A binder for this site has to satisfy the backbone hydrogen-bonding groups of an exposed strand while covering a spread of hydrophobic side chains, some of them on loops studded with charges. The target is a bacterial pyruvate/ketoisovalerate oxidoreductase catalytic domain-containing protein, and the design is a 65-residue minibinder. Nothing here is measured: structures and outcomes alike are computed predictions.

Target sequence: MERKDANKGELLIAGIGGWGIVTIGDMLAKAALKEFENVAWFPSYATMMRGGESECCVMFSHKRISSPVIYRSSCVMVLGASRIPDFENRVKPGGLMLIESTGMNEGNKVKRNDADIRYVSAIEEATKLGSIMNTNLVMLGAYVAASGLISKESILEEINSRFAGKGKHKIVSACNEAFLAGLKLTQQQA

Starting binder: EKKKYNIDMGKFFPGMAEFFKEEYGLTFEEVVKAEDEELWKKAFKMILENEKLSEEDKYLLKRFL

The two are predicted to dock like this:
């Protein structure tokens, strides 16, 4: 598997309704601005055509970004195994695919040997931490650990900045905990 | 210093989608699949020429050119 170019990153995030993919895409894009000259964030396009299905795209680079959204990506994240058929061929050869897999059937596993496919029980982990609503943050942690393209500190700063100033320290704590758990889970798989 | 420019491209989606349909007969999905840098440049030039834009939006769009 070819290592990603450390000068750029691309993340295509697929989800189903209620999983907050736009929230973590926004967090990643804003964190990437701390480290990269150019960032493009496309939070939603052509969504809601089928049952609240959604996708969004984050791109960051030290060089010019040629388009705001891409079809094939070096990294694909899937929250909702039902999205796998539409997205399994959108990860580039040599790329990374992160799949939320709590309760997933063996028949739904991706059959590719030319990409790094990682299954993350993020719903299970977020539930253990007390809030299934933070599943998206567990997946973001997994992305940071697996990709190595964005520092965890940039994400933690963005979480703090997003909720600062209204006594929301419990929210920041819970978000940090979920994010760091995802990061730790993925490091253990290395 | 941290840059404070708007990075959200979603607000341009309706204008881009209409441009690609009217000028090229292409859906937005077809354009994304084509991975054609020149189509994106043409869309961004059209937006810069024909829409009332904040200076932050102009700066953002010009970075794709």
């Amino acid at each position: 598997m070819e290592r990603k170019d450390a000068n750029k990153g691309e993340l295509l995030i697929a989800g189903i309704g209620g999983w907050g993919i736009v929230t973590i895409g926004d967090m990643l894009a804003k964190a990437a601005l701390k480290e990269f000259e150019n960032v493009a964030w496309f939070p939603s396009y052509a969504t809601m055509m089928r049952g609240g299905e959604s996708e969004c795209c984050v791109m960051f680079s030290h060089k010019r970004i040629s388009s705001p959204v891409i079809y094939r990506s070096s990294c694909v994240m899937v929250l909702g195994a039902s999205r796998i058929p539409d997205f399994e061929n959108r990860v580039k050869p040599g790329g990374l695919m992160l799949i939320e897999s709590t309760g997933m059937n063996e028949g739904n596993k991706v059959k590719r040997n030319d990409a790094d496919i990682r299954y993350v029980s993020a719903i299970e982990e977020a539930t253990k931490l007390g809030s299934i609503m933070n599943t998206n943050l567990v997946m973001l942690g997994a992305y940071v650990a697996a990709s190595g393209l964005i520092s965890k500190e940039s994400i933690l700063e963005e979480i703090n900045s997003r909720f600062a100033g209204k006594g929301k320290h419990k929210i920041v704590s819970a978000c940090n905990e979920a994010f760091l758990a995802g990061l730790k889970l993925t490091q253990q798989q290395a | 210093e941290k840059k404070k420019y708007n990075i959200d491209m979603g607000k341009f989606f309706p204008g881009m989608a209409e441009f690609f349909k009217e000028e090229y007969g292409l859906t937005f999905e077809e354009v994304v699949k084509a991975e054609d840098e020149e189509l994106w440049k043409k869309a961004f030039k059209m937006i810069l020429e024909n829409e009332k834009l904040s200076e932050e939006d102009k700066y953002l769009l010009k970075r794709f050119l």

At the outset, the binder's short strand pairs with target Trp41. Binder Met9, Phe13, Met16 and Phe28 gather around target Phe42, while the later helices lie along the target loop from Arg64 to Tyr71. Each step is compared with the working design, meaning the best one so far.

Step 1 changes binder Asp8 to Lys, Phe28 to Leu and Phe44 to Leu, and is far inferior by the score. Asp8 originally rests on target Trp41 and Pro43, Phe28 on target Phe42, Tyr45 and Val69, and Phe44 on target Pro68. The variant cannot be placed reliably, so its contacts are unknown. Either the charge reversal or the loss of aromatic surface could be responsible.

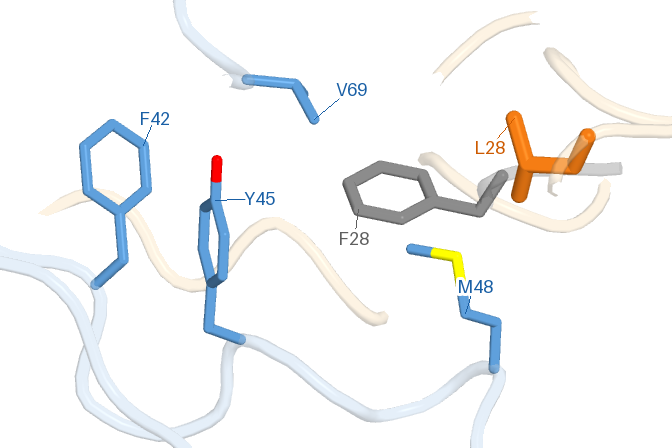
Binder Phe28 to Leu beside target Phe42, Tyr45, Met48 and Val69, with the old side chain gray, the new one orange and target residues blue. Each close-up shows one of several predicted models, with close polar atoms joined by dashes; the text counts only contacts that most of the models share.

Step 2 tries Asp8 to Ile, Lys33 to Ile and Arg63 to Asp in the binder. By the score, the result is far inferior, and again no dependable binding mode emerges. The replaced Lys33 lies against target Tyr71, and Arg63 hydrogen-bonds to target Asn38 and the backbone of target Glu37. Aspartate cannot donate hydrogen bonds as arginine does, though its effect is not separable from the other replacements.

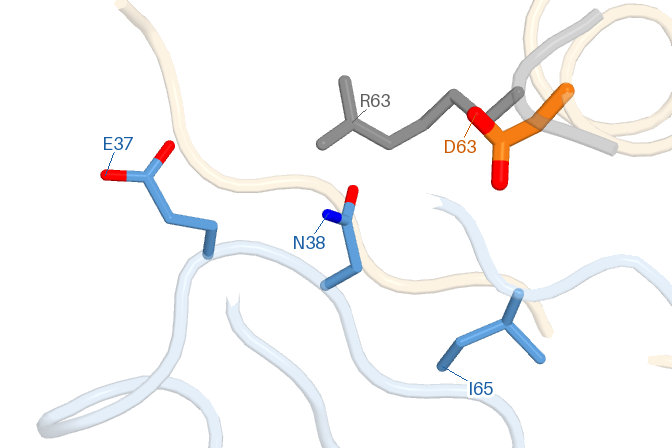
Binder Arg63 to Asp, with target Glu37, Asn38 and Ile65.

In step 3, binder Lys3 to Tyr, Met9 to Leu, Val32 to Ile and Glu37 to His give an inferior score. Two salt bridges disappear, from position 3 to target Glu37 and from position 37 to target Arg64. Ile32 trades target Ile70 for Tyr45. Leu9 keeps its backbone bond to target Trp41, but binder Ile7 loses its own, so looser strand pairing may contribute.

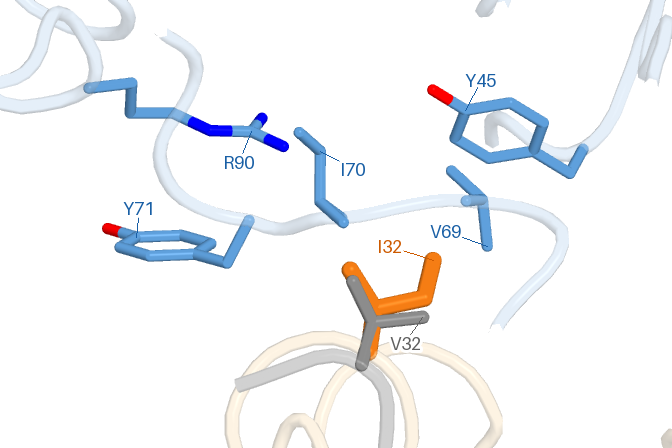
Binder Val32 to Ile among target Tyr45, Val69, Ile70 and Tyr71.

Step 4 combines binder Lys3 to Leu, Lys33 to Arg, Lys41 to Gln and Phe44 to Trp, and scores as far inferior. Arg33 gains a hydrogen bond to target Tyr71, Trp44 gains one to the backbone of target Ser66, and Gln41 removes a positive charge near target Arg64. Against that, the Lys3 salt bridge goes and binder Phe64 leaves target Ser67 and Pro68. The bulky indole may disturb nearby packing, but the contacts hardly explain so large a drop.

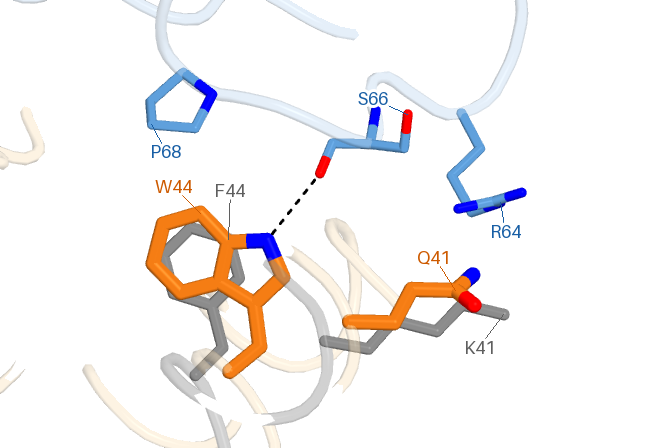
Binder Phe44 to Trp and Lys41 to Gln, near target Arg64, Ser66 and Pro68.

Binder Met9 to Trp, Glu37 to Gln and Arg63 to Thr make up step 5, which is inferior by the score. Trp9 fits against target Ala40, Phe42 and Pro68, and Gln37 exchanges the salt bridge for hydrogen bonds to target Ser66. Thr63 loses the bonds to target Glu37 and Asn38, probably because it is too short to reach them.

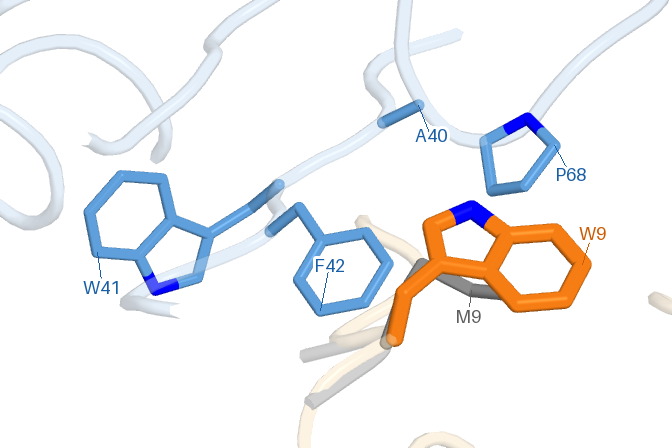
Binder Met9 to Trp, with target Ala40, Trp41, Phe42 and Pro68.

Step 6 takes binder Ile7 to Phe, Val32 to Ile, Glu37 to Pro and Arg63 to Lys. The score rates it inferior. Phe7 retains the backbone bond but gives up isoleucine's packing against target Ala29, Leu33 and Trp41. Ile32 reaches target Tyr45 and Met49, while Pro37 forfeits the salt bridge. Lys63 holds target Asn38 only, suggesting that a positive charge alone does not reproduce arginine's branched set of donors.

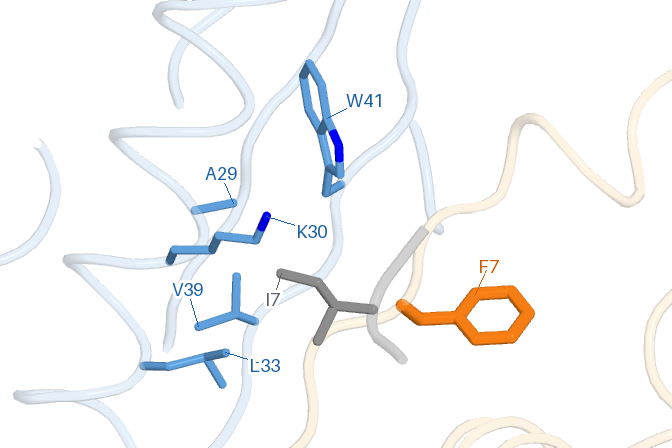
Binder Ile7 to Phe, with target Ala29, Leu33, Val39 and Trp41.

With binder Asn6 to Leu, Met9 to Tyr and Met16 to Leu, step 7 is superior by the score. Asn6 has no persistent partner, whereas Leu6 settles on target Ala29, Leu33 and Val39, a hydrophobic patch between helix and strand. Tyr9 covers target Ala40, Phe42 and Pro68 and keeps the backbone bond to Trp41. Leu16 only grazes target Phe42. Nearby, binder Lys4 picks up target Leu33 and the Lys34 backbone, while binder Ile7 sheds some packing. Burying Leu6 is a plausible source of the gain, though it is not tested alone. All three replacements enter the working design.

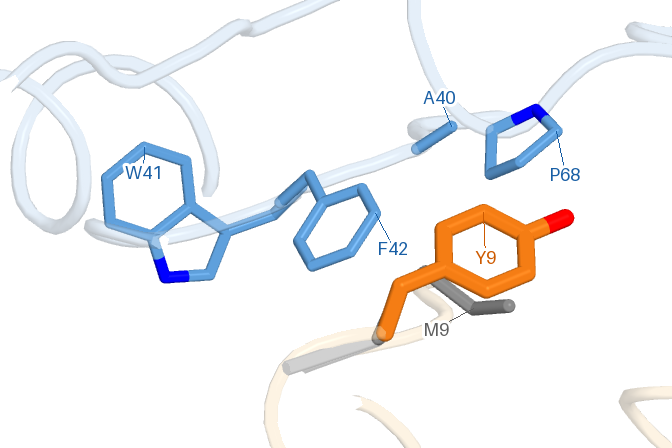
Binder Met9 to Tyr beside target Ala40, Trp41, Phe42 and Pro68.

Step 8 changes binder Tyr5 to Met, Asp8 to His and Glu37 to Arg, for a far inferior score. In the working design, Tyr5 pairs with the backbone of target Glu37 and Val39, Asp8 sits on target Trp41 and Pro43, and binder Glu37 bonds to target Ser66. The variant has no trustworthy placement, so a disturbed strand, or repulsion between Arg37 and target Arg64, remains a guess.

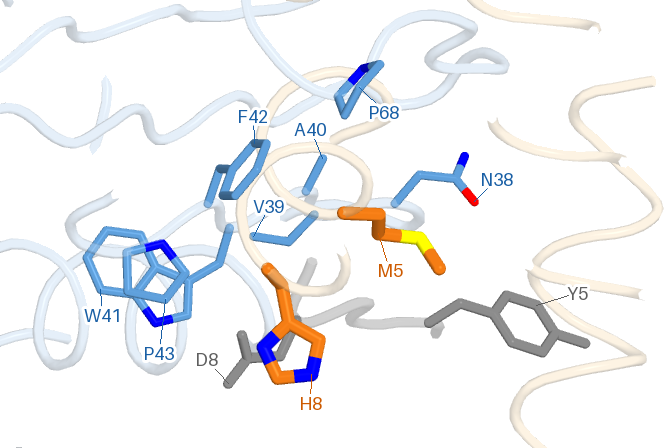
Binder Asp8 to His and Tyr5 to Met, laid onto the earlier design's pose beside target Asn38 through Pro43 and Pro68.

Step 9 brings binder Asp8 to Phe, Tyr9 to Ser and Phe13 to Leu. It is far inferior by the score. Phe8 takes over Tyr9's role, bonding to the backbone of target Trp41 and covering Phe42 and Pro68, while Ser9 has no lasting contact. This looks like the strand slipping by one residue to put a ring in that spot, which would also explain why binder Lys2 and Lys4 lose contacts. Leu13 keeps target Phe42 but loses Tyr45.

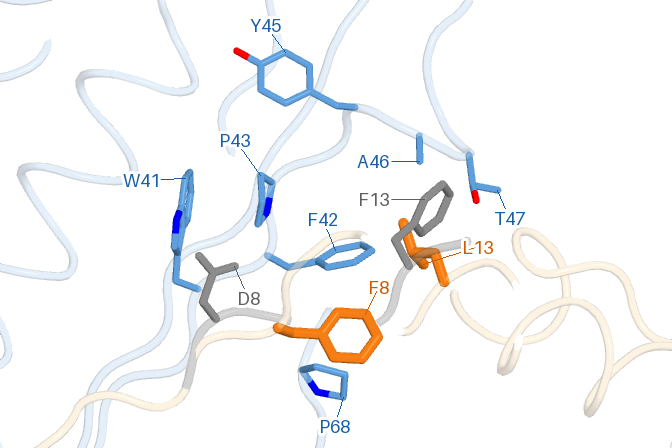
Binder Asp8 to Phe and Phe13 to Leu, with target Trp41, Phe42, Pro43, Tyr45 and Pro68.

In step 10, binder Leu6 to Val, Glu35 to Gln and Lys62 to Arg prove inferior by the score. Val6 still covers the hydrophobic patch and even adds target Lys30 and Trp41, and position 62 has little contact either way. Gln35, however, loses the bonds to the backbone of target Tyr71 and Arg72. Binder Tyr5 and Ile7 also lose some strand pairing, so the extra packing may not repay the missing hydrogen bonds.

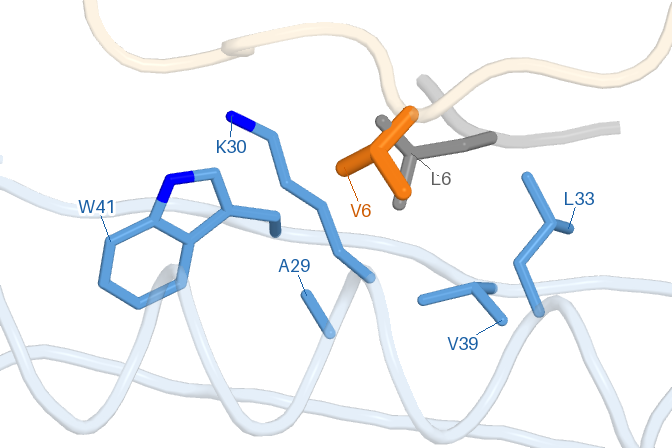
Binder Leu6 to Val, with target Ala29, Lys30, Leu33, Val39 and Trp41.

Step 11 changes binder Asp8 to Asn, Phe13 to Gly, Ala34 to Met and Ile47 to Leu. By the score, it is superior. Asn8 preserves the contacts with target Trp41 and Pro43, and positions 34 and 47 stay off the interface. Gly13 gives up the packing on target Phe42 and Tyr45, yet binder Ala17 now meets target Met48, binder Phe28 reaches target Met49, and binder Glu29 bonds to the backbone of target Arg50. Removing the ring may let these helices settle against the methionines, although no replacement is isolated. All four are carried forward.

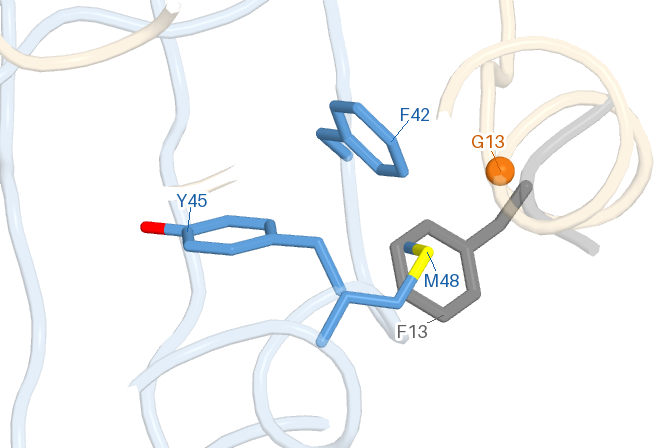
Binder Phe13 to Gly, near target Phe42, Tyr45 and Met48.

Binder Tyr9 to Gly, Phe28 to Ile, Glu29 to Asp and Lys41 to Met leave step 12 far inferior by the score. Gly9 keeps only its backbone bond. Ile28 touches target Tyr45 alone, where phenylalanine also spans Phe42, Met48 and Met49. Asp29 loses target Met49 and Arg50 and sits near the like-charged target Glu55. Met41 removes a repulsion with target Arg64, apparently too little to offset the lost hydrophobic cover.

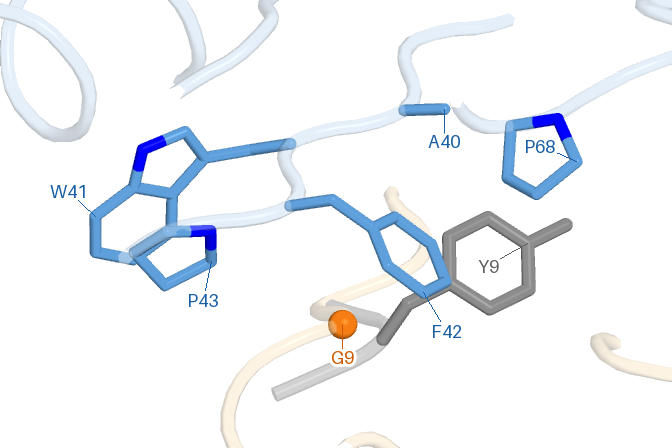
Binder Tyr9 to Gly, with target Ala40 through Pro43 and Pro68.

Step 13 tries binder Tyr9 to Met, Pro14 to Ser and Glu37 to Pro, and the score is about level. Met9 keeps the backbone bond and still covers target Phe42 and Pro68, suggesting that a ring is not essential there. Position 14 only brushes target Met48 either way, and Pro37 stays against target Ser66 without the hydrogen bond. The working design is unchanged.

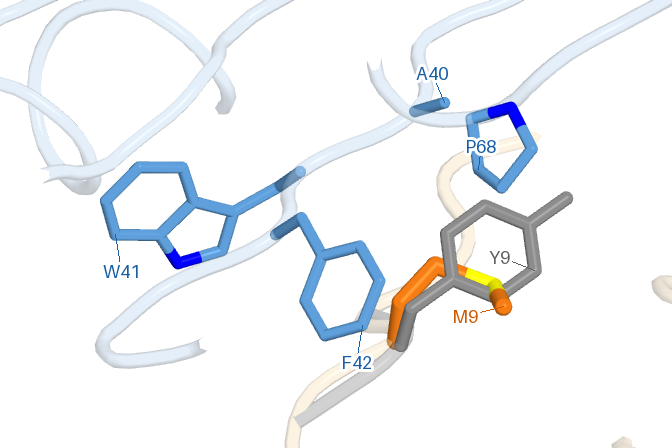
Binder Tyr9 to Met, with target Ala40, Trp41, Phe42 and Pro68.

Step 14 is a single binder replacement, Leu48 to Ile, and is essentially tied by the score. Neither residue consistently touches the target, which fits a neutral exchange of similar side chains. Leu48 stays.

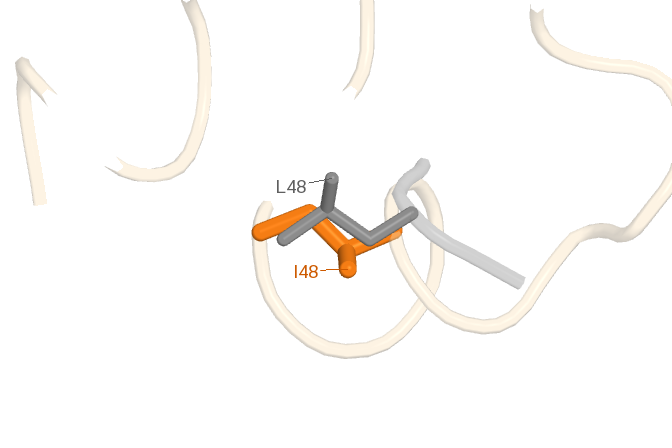
Binder Leu48 to Ile, with no target residue close enough to draw.

Step 15, binder Phe44 to Ile alone, is superior by the score. Phenylalanine lies against target Pro68, whereas isoleucine scarcely reaches it, and binder Glu35 regains its packing on target Tyr71. The gain belongs to this replacement, but the contacts do not clearly explain it; a smaller side chain may let the helices seat better. Ile44 joins the working design.

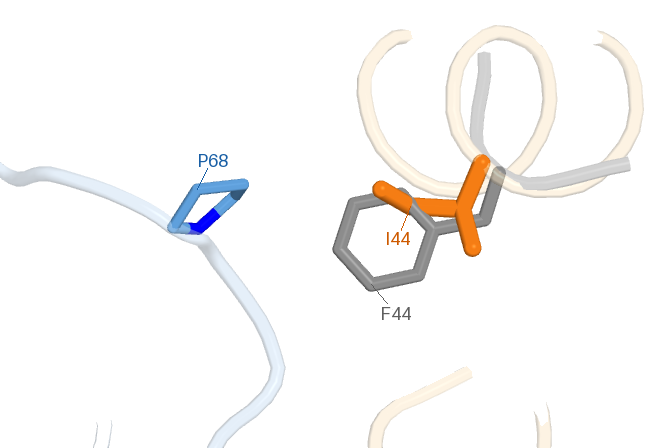
Binder Phe44 to Ile beside target Pro68.

Step 16 changes binder Lys4 to Trp, Glu29 to Phe, Trp40 to Tyr and Leu65 to Trp, and the score comes out inferior. Trp4 spreads over target Leu33 through Glu37, Phe29 moves to target Tyr71, and Trp65 covers target Ser66 through Pro68. Each gives up a hydrogen bond, to target Lys34, Arg50 and Arg64 respectively, and Tyr40 loses target Val69. Added aromatic surface seems a poor trade for those interactions.

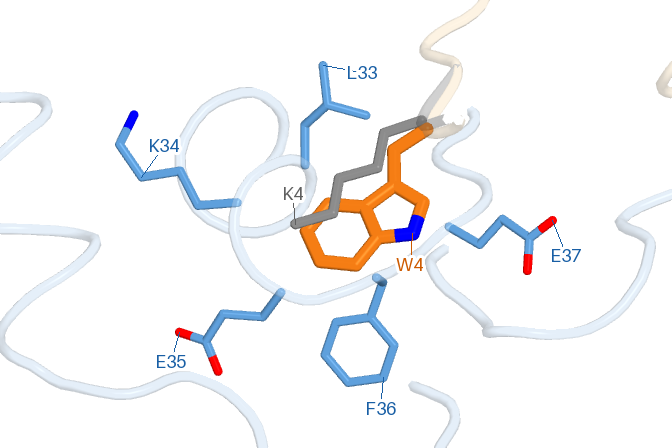
Binder Lys4 to Trp, along target Leu33 through Glu37.

In step 17, binder Tyr9 to Met, Glu35 to Gln and Arg63 to Thr are far inferior by the score. Met9 matches tyrosine's contacts. Gln35 again loses the backbone of target Tyr71 and Arg72, Thr63 loses target Asn38, and binder Phe64 shifts off target Asn38 and Val39. Since Met9 is tolerated in step 13, the two polar replacements are the likelier cause.

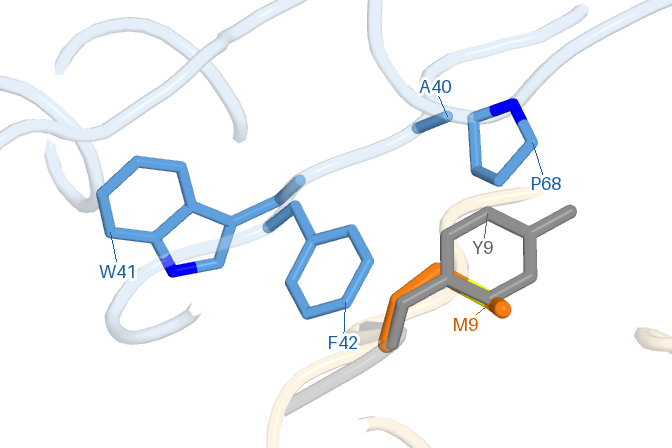
Binder Tyr9 to Met, shown against target Ala40, Trp41, Phe42 and Pro68.

The best design overall is the one from step 15, far superior to the start by the score and with a confidently predicted interface. It carries Asn6 to Leu, Asp8 to Asn, Met9 to Tyr, Phe13 to Gly, Met16 to Leu, Ala34 to Met, Phe44 to Ile and Ile47 to Leu.

Final binder: EKKKYLINYGKFGPGLAEFFKEEYGLTFEEVVKMEDEELWKKAIKMLLENEKLSEEDKYLLKRFL

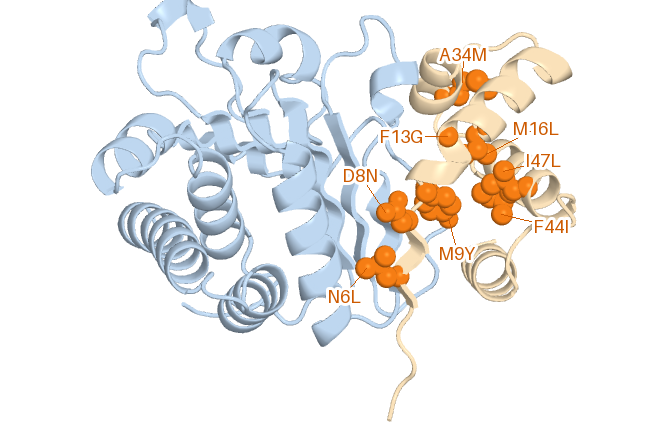
The whole final complex, with the target pale blue, the binder pale orange and side chains that differ from the start as orange spheres.

The predictions favor a binder whose residues 5 to 9 pair with the target backbone from Glu37 to Trp41. Along that stretch they prefer leucine at position 6 for target Ala29, Leu33 and Val39, a small polar Asn or Asp at 8, and Tyr or Met at 9 over target Phe42 and Pro68. Binder Phe28 covers the target's cluster of aromatics and methionines, while binder Val32 and Trp40 cover target Pro68, Val69 and Tyr71. Less bulk is favored at binder position 44, and possibly at 13. The likely polar anchors are binder Glu35, on the backbone of target Tyr71 and Arg72, and binder Arg63, on target Asn38.

The predictions disfavor large residues at binder position 8, tiny ones at 9, an aliphatic residue at 28, replacing Glu35 or Arg63, and trading peripheral hydrogen bonds for large rings. These warnings come from grouped replacements, so each is an inference about predicted binding.